Interviewer: The target is a GIY-YIG domain-containing protein, with this sequence: MPARPTVYIMTNRPRGTLYVGVTGNLVRRVWEHRSHAMPGFTDRYNLEHLVWFEAHDRPGTAIQREKSLKRWRRQWKIELVEAHNPAWRDLWAQIAGP

The starting binder is a nanobody, numbered sequentially along its chain: EVQLVESGGGLVQPGGSLRLSCAASGRTDGLESMAWYRQAPGKGRELVAGISSVGNTQYADSVKGRFTISRDNAKNTLYLQMNSLRPEDTAVYYCAALILPLDPSGRIYEGPKRYWGQGTLVTVSS

The predicted pose of the binder on its target:
């Protein structure tokens, strides 16, 4: 199955520091965050937990969604996450698969 | 305002099936996502299944493979098909919607708001 362009949110703890990203390969991108393979914001704040993601049919809609979410106030992103992930579970196991 | 009305709950034997419905009415422009939650006696409210505005679905591990969430956008109705029901599924089931208020030009100027239905009781018992 081809990879779908995906908007995602990483965190370090429930209601912690939030990072919004977009990628064409969610599994590889989240692995890179978890393994600290890229210097930057997520590395400095230990943002290793995937807590929300949204797969899109087209890169353009995913990019627009990511841009919109980056402008959201922090509390708004928390509400978005908690609507479908109230326990702030790390979703890595769901996407990493066997 | 948004109103959510659940229906379809009832008494069913283990192994049986039920289909829950949630009709959404009122100001539903800006609908971000919908979900089913449940609350068993003496327990907290837990997510059962969710569906986003772009159709992405999520399921609690305990119901995966047995329950199916879906939405009829034309009728603004959310469904939960529950198969292979177990006594542990006994709970009040709540419909929830996350609405992102939009101004007349379609821009976001307030944060998302969550609305809840009144709940529908599902009892799985022999």
């Amino acid at each position: 199955m081809p990879a779908r362009p995906t908007v995602y949110i990483m965190t370090n703890r429930p209601r912690g520091t939030l990072y919004v990203g977009v990628t064409g390969n969610l599994v590889r991108r989240v692995w890179e965050h978890r393994s600290h393979a890229m210097p930057g914001f997520t590395d400095r704040y230990n943002l290793e937990h995937l807590v929300w993601f949204e797969a899109h049919d087209r890169p353009g809609t995913a990019i627009q969604r990511e841009k919109s979410l980056k402008r959201w106030r922090r509390q708004w992103k928390i509400e978005l996450v908690e609507a479908h992930n109230p326990a702030w579970r790390d979703l890595w196991a769901q996407i990493a698969g066997p | 305002e948004v109103q959510l009305v659940e229906s379809g709950g009832g008494l069913v034997q283990p192994g049986g099936s039920l289909r829950l419905s949630c009709a959404a009415s009122g100001r539903t422009d800006g609908l971000e996502s919908m979900a089913w939650y449940r609350q068993a006696p003496g327990k907290g409210r837990e997510l059962v299944a969710g569906i986003s505005s772009v159709g992405n679905t999520q399921y609690a591990d305990s119901v995966k493979g047995r329950f199916t969430i879906s939405r009829d956008n034309a009728k603004n109705t959310l469904y939960l098909q529950m198969n292979s029901l177990r006594p542990e599924d006994t709970a009040v089931y709540y419909c929830a919607a996350l609405i992102l208020p939009l101004d007349p030009s379609g821009r976001i100027y307030e944060g998302p708001k969550r609305y809840w239905g009144q709940g529908t009781l599902v009892t799985v018992s022999s």

Where does it sit on the target?

Designer: On a mostly helical surface that includes Arg65, Trp76, Glu79, Leu80, Ala83 and His84, together with loop residues Trp72 and Pro86 and a strand carrying Phe53, Glu54 and Ala55. All the structures and binding outcomes here are computed, not measured.

Interviewer: With that design as the reference, does L98W give better affinity?

Designer: No, much poorer predicted affinity. Leu98 in CDR3 rests against the target's Leu80 and Ala83, and the mutant has no reliable bound pose. Tryptophan is probably too bulky to fit against that helix.

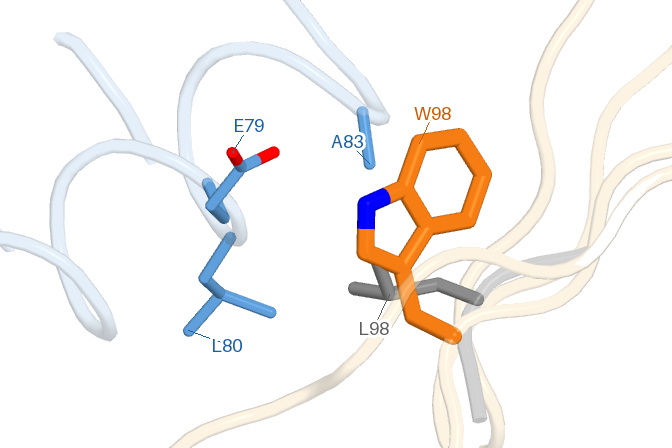
L98W, with the old side chain gray, the new one orange, and target residues Glu79, Leu80 and Ala83 blue. These views use one predicted model apiece and draw its polar contacts as dashes; only those that persist from model to model count as bonds in the text.

Interviewer: Would A35V tighten or loosen the grip?

Designer: Loosen it, in the prediction. Ala35 in CDR1 only grazes the target's Ala83 and His84. Valine packs against His84, and the binder's Gln58 gains a hydrogen bond there, but bonds from its Met34 backbone to target His84 and from its Tyr37 to the target's Glu82 backbone disappear. The extra bulk may shift the binder's seating.

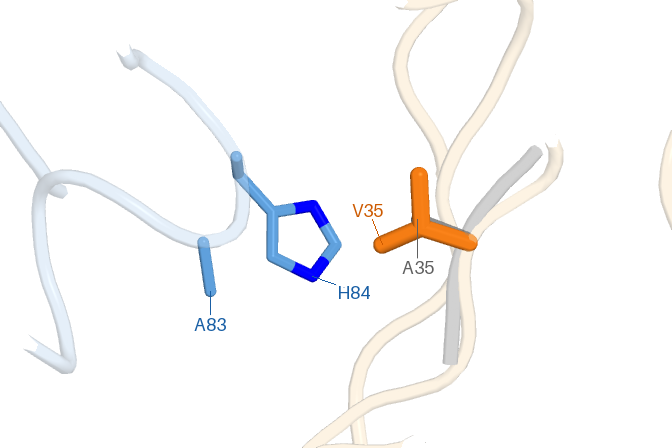
A35V beside target Ala83 and His84.

Interviewer: Is complex formation favoured or disfavoured by G50L/P104S/Y109K/P112I?

Designer: Favoured, as modelled, so this becomes the reference. In CDR2, Leu50 packs against target His84, which glycine hardly reaches. In CDR3, Ile112 keeps proline's contacts with target Trp72, Trp76 and Glu79, while positions 104 and 109 make no lasting contact before or after. Filling space beside His84 plausibly helps, but no single mutation can take the credit.

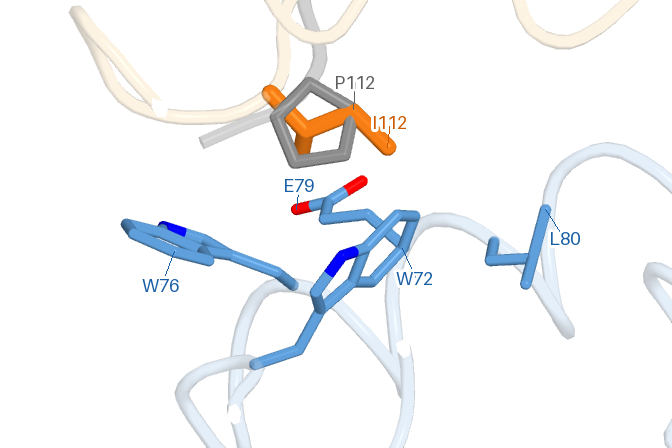
P112I among target Trp72, Trp76, Glu79 and Leu80.

Interviewer: If P101L were the only difference, would binding remain the same?

Designer: No, predicted binding increases, and Leu101 is carried forward. Neither residue at this CDR3 position steadily touches the target. Replacing proline might let the loop settle differently, but the contacts don't explain the gain.

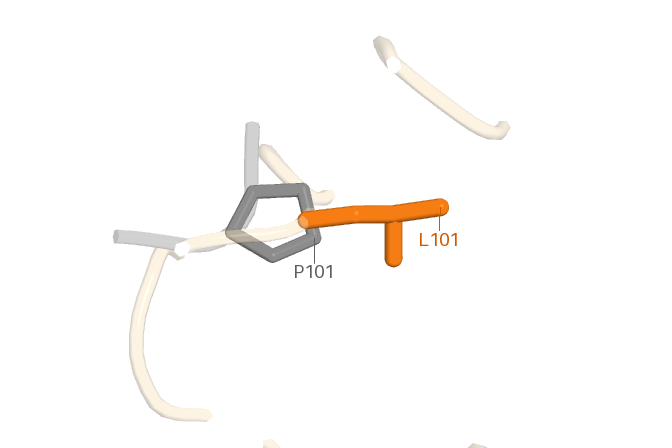
P101L, with no target residue near enough to draw.

Interviewer: Does S33M/L100I/G111S/I112V improve affinity?

Designer: No, expected affinity is far poorer, and the binder cannot be placed with confidence. In the reference, Ser33 hydrogen-bonds to target His84, Leu100 and Ile112 lie against target Trp72, and Gly111 skims target Trp76. Methionine removes serine's hydroxyl, though any of these mutations could contribute.

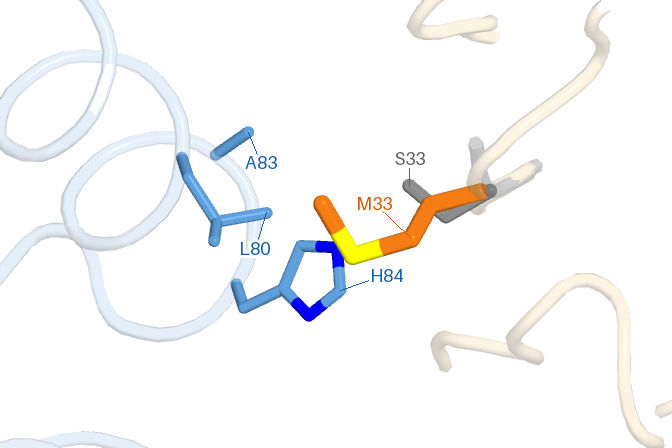
S33M laid onto the reference pose, near target Leu80, Ala83 and His84.

Interviewer: Would L102Y tighten or loosen the hold?

Designer: The predicted hold tightens, making this the reference. Position 102 has no steady target contact either way, but within CDR3, Lys109 takes over from Ile108 against the target's Trp72 and Trp76. That suggests an indirect effect through loop shape.

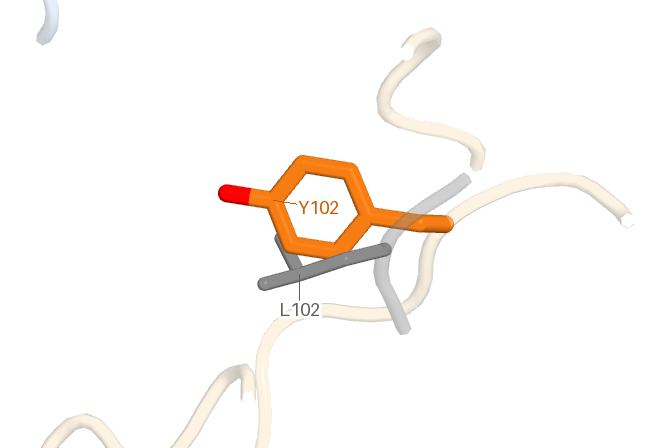
L102Y, with no target residue within drawing range.

Interviewer: Does S52N/K109M/E110W/R114I favour or disfavour the complex?

Designer: It strongly disfavours the modelled complex, leaving no dependable pose. In the reference, Lys109 meets the target's Trp72 and Trp76, and Arg114 its Ala83, while Ser52 and Glu110 only brush the target. The mutations' effects can't be separated.

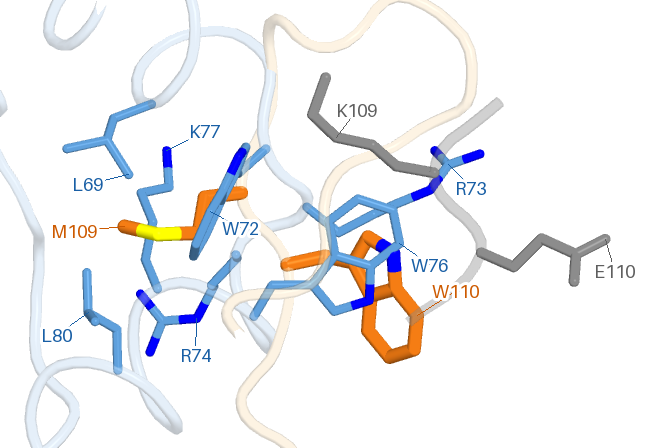
K109M and E110W laid onto the reference pose, near target Trp72, Arg73, Arg74 and Trp76.

Interviewer: With N56L alone, would binding stay the same?

Designer: No, it is predicted to fall sharply. Asn56 in CDR2 packs against the target's Glu54 and Ala55 and hydrogen-bonds to the Ala55 backbone. Leucine's side chain cannot make that bond and contacts target Phe53 instead, apparently a poor exchange.

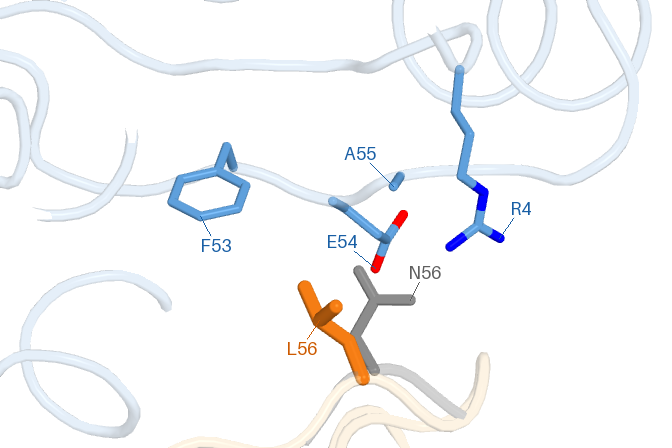
N56L beside target Arg4, Phe53, Glu54 and Ala55.

Interviewer: Does E32D give better affinity than the reference has?

Designer: No, poorer computed affinity. Either acid at this CDR1 position forms a salt bridge with target Arg65, but the shorter aspartate loses glutamate's packing against target Trp72. The binder's Ile108 also replaces Lys109 at the tryptophans. Keeping the charge seems insufficient without the reach.

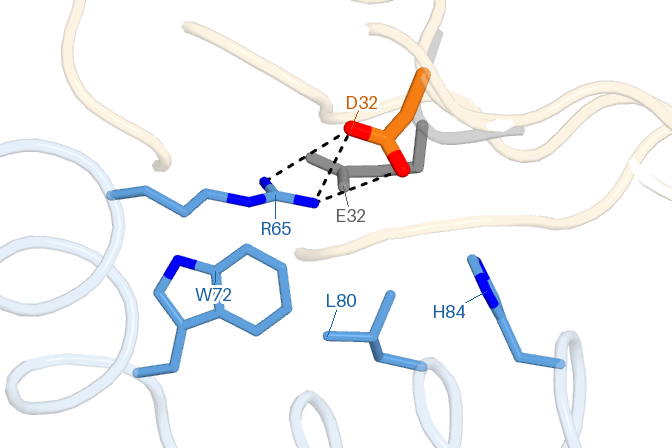
E32D with target Arg65, Trp72, Leu80 and His84.

Interviewer: Would K109P tighten or loosen the grip?

Designer: Likely neither, by the prediction, so Lys109 stays. Proline keeps the contact with target Trp76 and gives up Trp72. Neither the positive charge nor that Trp72 contact appears essential here.

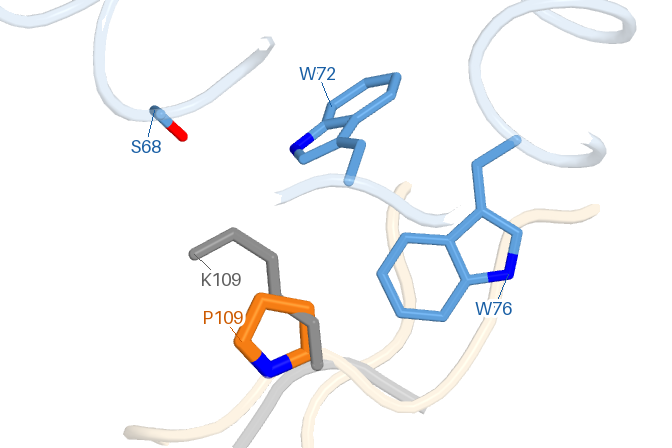
K109P near target Ser68, Trp72 and Trp76.

Interviewer: Is complex formation favoured by S52N/V54E/Q58L/I112L?

Designer: It is heavily disfavoured in the prediction. The binder's new Glu54 sits against the target's own Glu54, where like charges may repel. Leu58 loses glutamine's hydrogen bond to the target's His84 backbone, Leu112 trades target Trp76 for Leu80, and Asn52 makes only glancing contact. Several of these could share the blame.

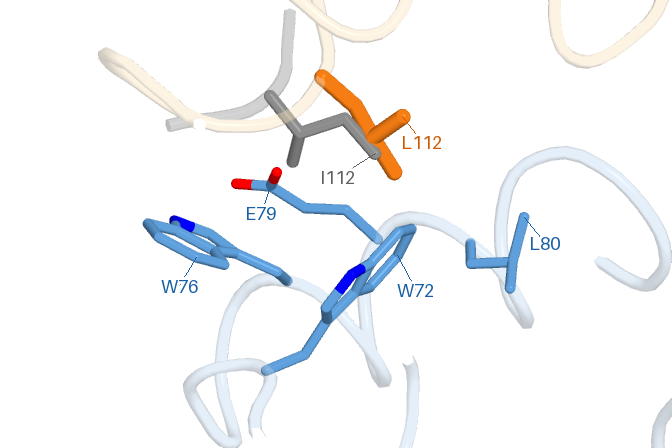
I112L, one of this mutant's changes, with target Trp72, Trp76, Glu79 and Leu80.

Interviewer: If only E110G changed, would binding hold steady?

Designer: No, modelled binding drops steeply. Glu110 merely grazes target Trp76, so its own contact explains little. With glycine, neighbouring Lys109 leaves the target's tryptophans, perhaps because CDR3 becomes more flexible.

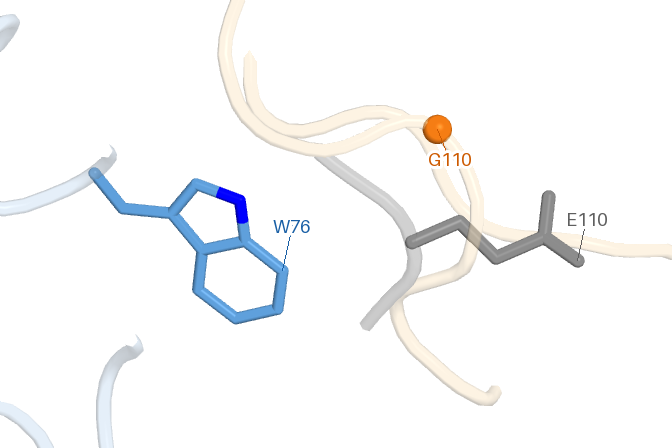
E110G beside target Trp76.

Interviewer: Does I112L by itself improve affinity?

Designer: No, predicted affinity is poorer. Leucine again reaches target Leu80 instead of Trp76. The binder's Leu98 loses its own contact with Leu80, and its framework residues Tyr37 and Leu47 release target Ala83 and Pro86. Isoleucine's shape seems to fit better among these neighbours.

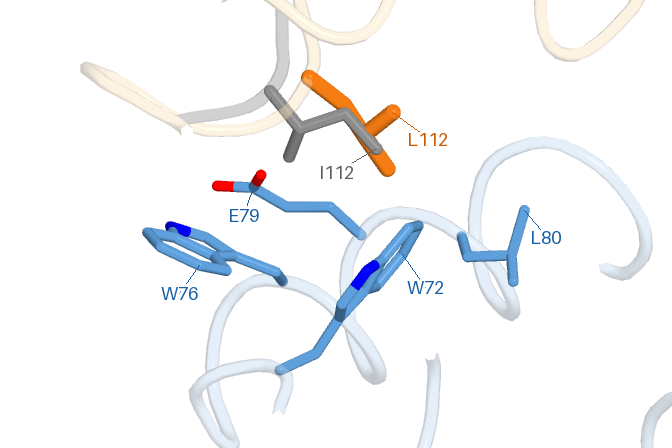
I112L among target Trp72, Trp76, Glu79 and Leu80.

Interviewer: Would L100I make the grip tighter or looser?

Designer: Much looser, as computed. Isoleucine still touches target Trp72, but the binder's Glu32 and Lys109 come away from that ring as Ile108 moves in. Branching nearer the backbone may reshape CDR3, though the contacts don't account for so large a loss.

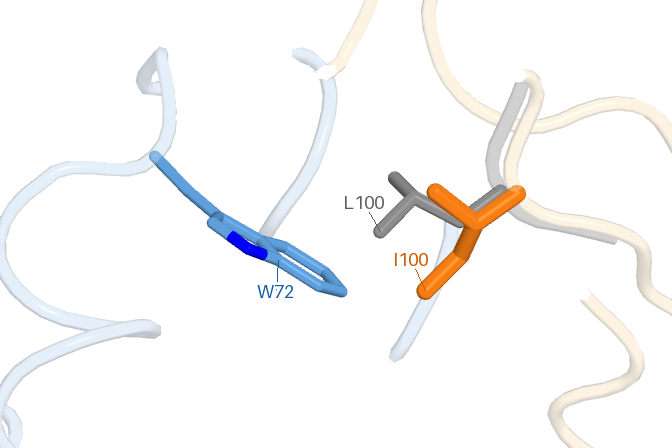
L100I against target Trp72.

Interviewer: Is the complex favoured or disfavoured by N56D?

Designer: Strongly disfavoured, the prediction says. Aspartate keeps the hydrogen bond to the target's Ala55 backbone but loses the packing against Glu54 and Ala55. A negative charge beside target Glu54 is probably unwelcome, so the bond alone doesn't seem enough.

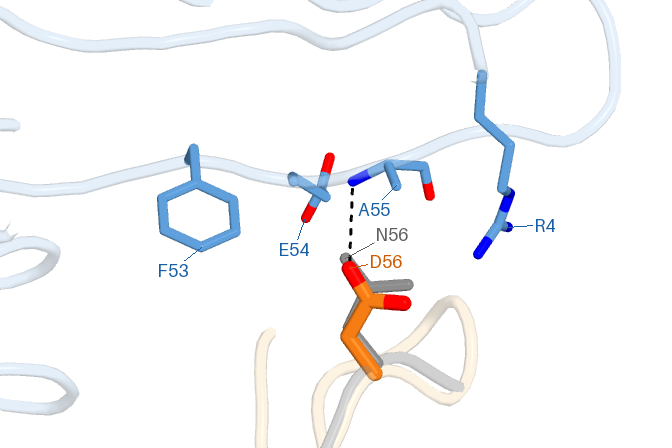
N56D with target Arg4, Phe53, Glu54 and Ala55.

Interviewer: Would binding be unchanged with just S33T?

Designer: No, it is expected to decrease greatly. Threonine, like serine, both hydrogen-bonds to and packs against target His84. Elsewhere, the binder's Leu47 loses target Pro86 and its Lys109 loses Trp72. The added methyl may crowd this part of CDR1, but the local contacts show no clear cause.

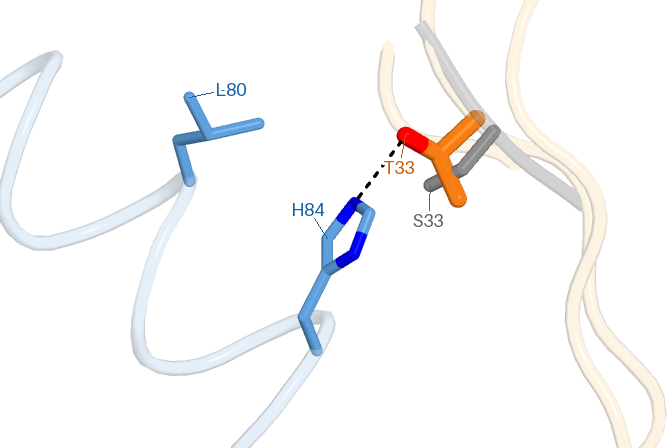
S33T beside target Leu80 and His84.

Interviewer: Does E32M/S52Y/N56H/I112L give better affinity?

Designer: No, far poorer predicted affinity, with no trustworthy bound arrangement. The mutant removes the acid that pairs with target Arg65, replaces the asparagine that bonds to target Ala55, and enlarges position 52. It also carries I112L, unfavourable by itself, but each mutation's share is unknown.

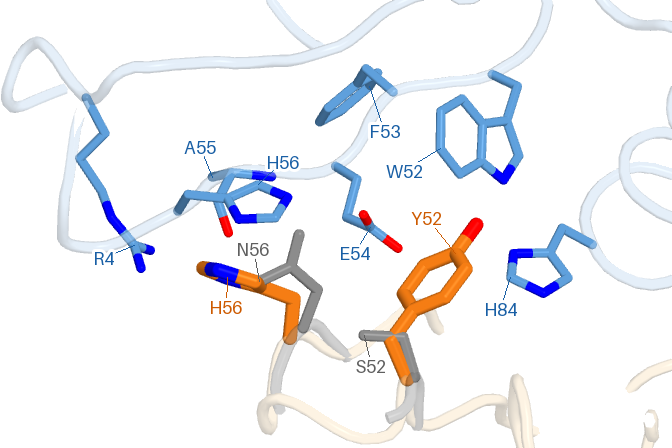
N56H and S52Y laid onto the reference pose, near target Phe53, Glu54, Ala55 and His84.

Interviewer: Would L50G/K109P/E110R/I112P tighten or loosen the hold?

Designer: Loosen it, as modelled. Gly50 scarcely reaches target His84, and the binder's Ser33 and Gln58 lose their hydrogen bonds to that residue, although its Met34 backbone gains one. Both prolines touch target Trp76 but miss Trp72, while Arg110 stays peripheral. Thinner packing around His84 and Trp72 is a plausible combined cause.

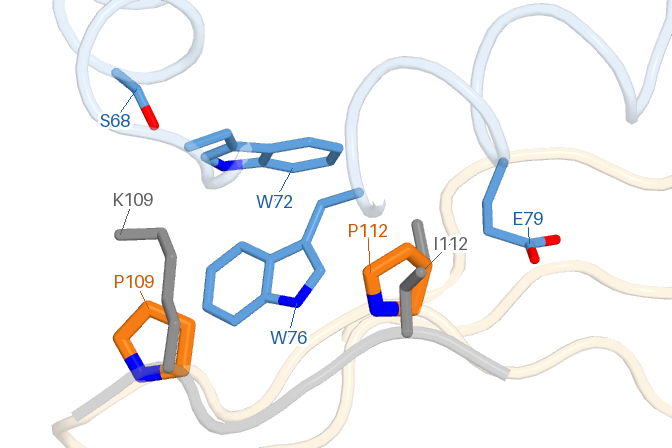
I112P and K109P with target Ser68, Trp72, Trp76 and Glu79.

Interviewer: Does L50F favour or disfavour complex formation?

Designer: It is predicted to disfavour it greatly. Phenylalanine still lies against target His84, but the binder's Gln58 loses its bond to that residue's backbone, and Lys109 leaves target Trp72. The ring may overfill a space that suits leucine.

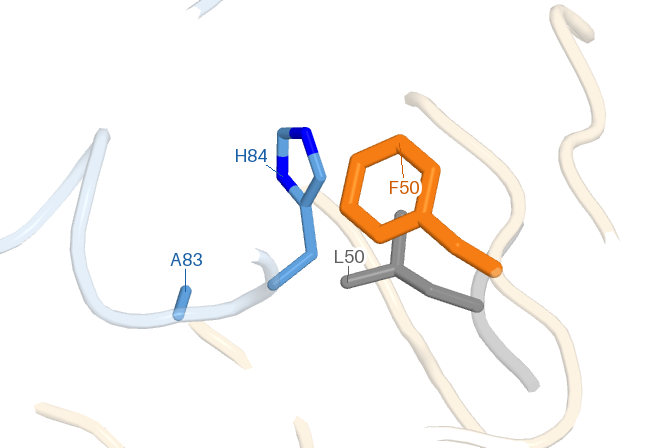
L50F beside target Ala83 and His84.

Interviewer: Which design comes out best overall?

Designer: The one carrying G50L/P101L/L102Y/P104S/Y109K/P112I. It is predicted to bind far better than the starting design, with a confidently modelled interface. Its sequence is: EVQLVESGGGLVQPGGSLRLSCAASGRTDGLESMAWYRQAPGKGRELVALISSVGNTQYADSVKGRFTISRDNAKNTLYLQMNSLRPEDTAVYYCAALILLYDSSGRIKEGIKRYWGQGTLVTVSS

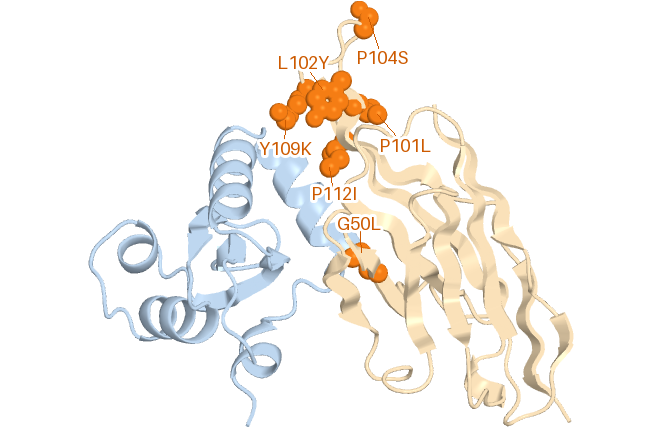
The whole final complex, with the target pale blue, the binder pale orange, and side chains that differ from the start as orange spheres.

Interviewer: So what does this target want from a binder?

Designer: The predictions favour closely fitted side chains around target His84: a small hydrogen-bonding serine at binder position 33, alanine at 35, leucine at 50 and glutamine at 58. Against the target's Trp72, Trp76 and Leu80 patch, they favour aliphatic residues of particular shapes, namely Leu98, Leu100 and Ile112. The binder's polar anchors are Glu32, long enough to reach both target Arg65 and Trp72, and a neutral Asn56 bonding to the target's strand.

In CDR3, they also prefer Leu101 and Tyr102 despite no steady target contact, and tolerate proline at 109. They argue against extra bulk at 33, 35, 50 or 98, swapping leucine and isoleucine at 100 or 112, glycine at 110, leucine at 56, and negative charge next to the target's Glu54.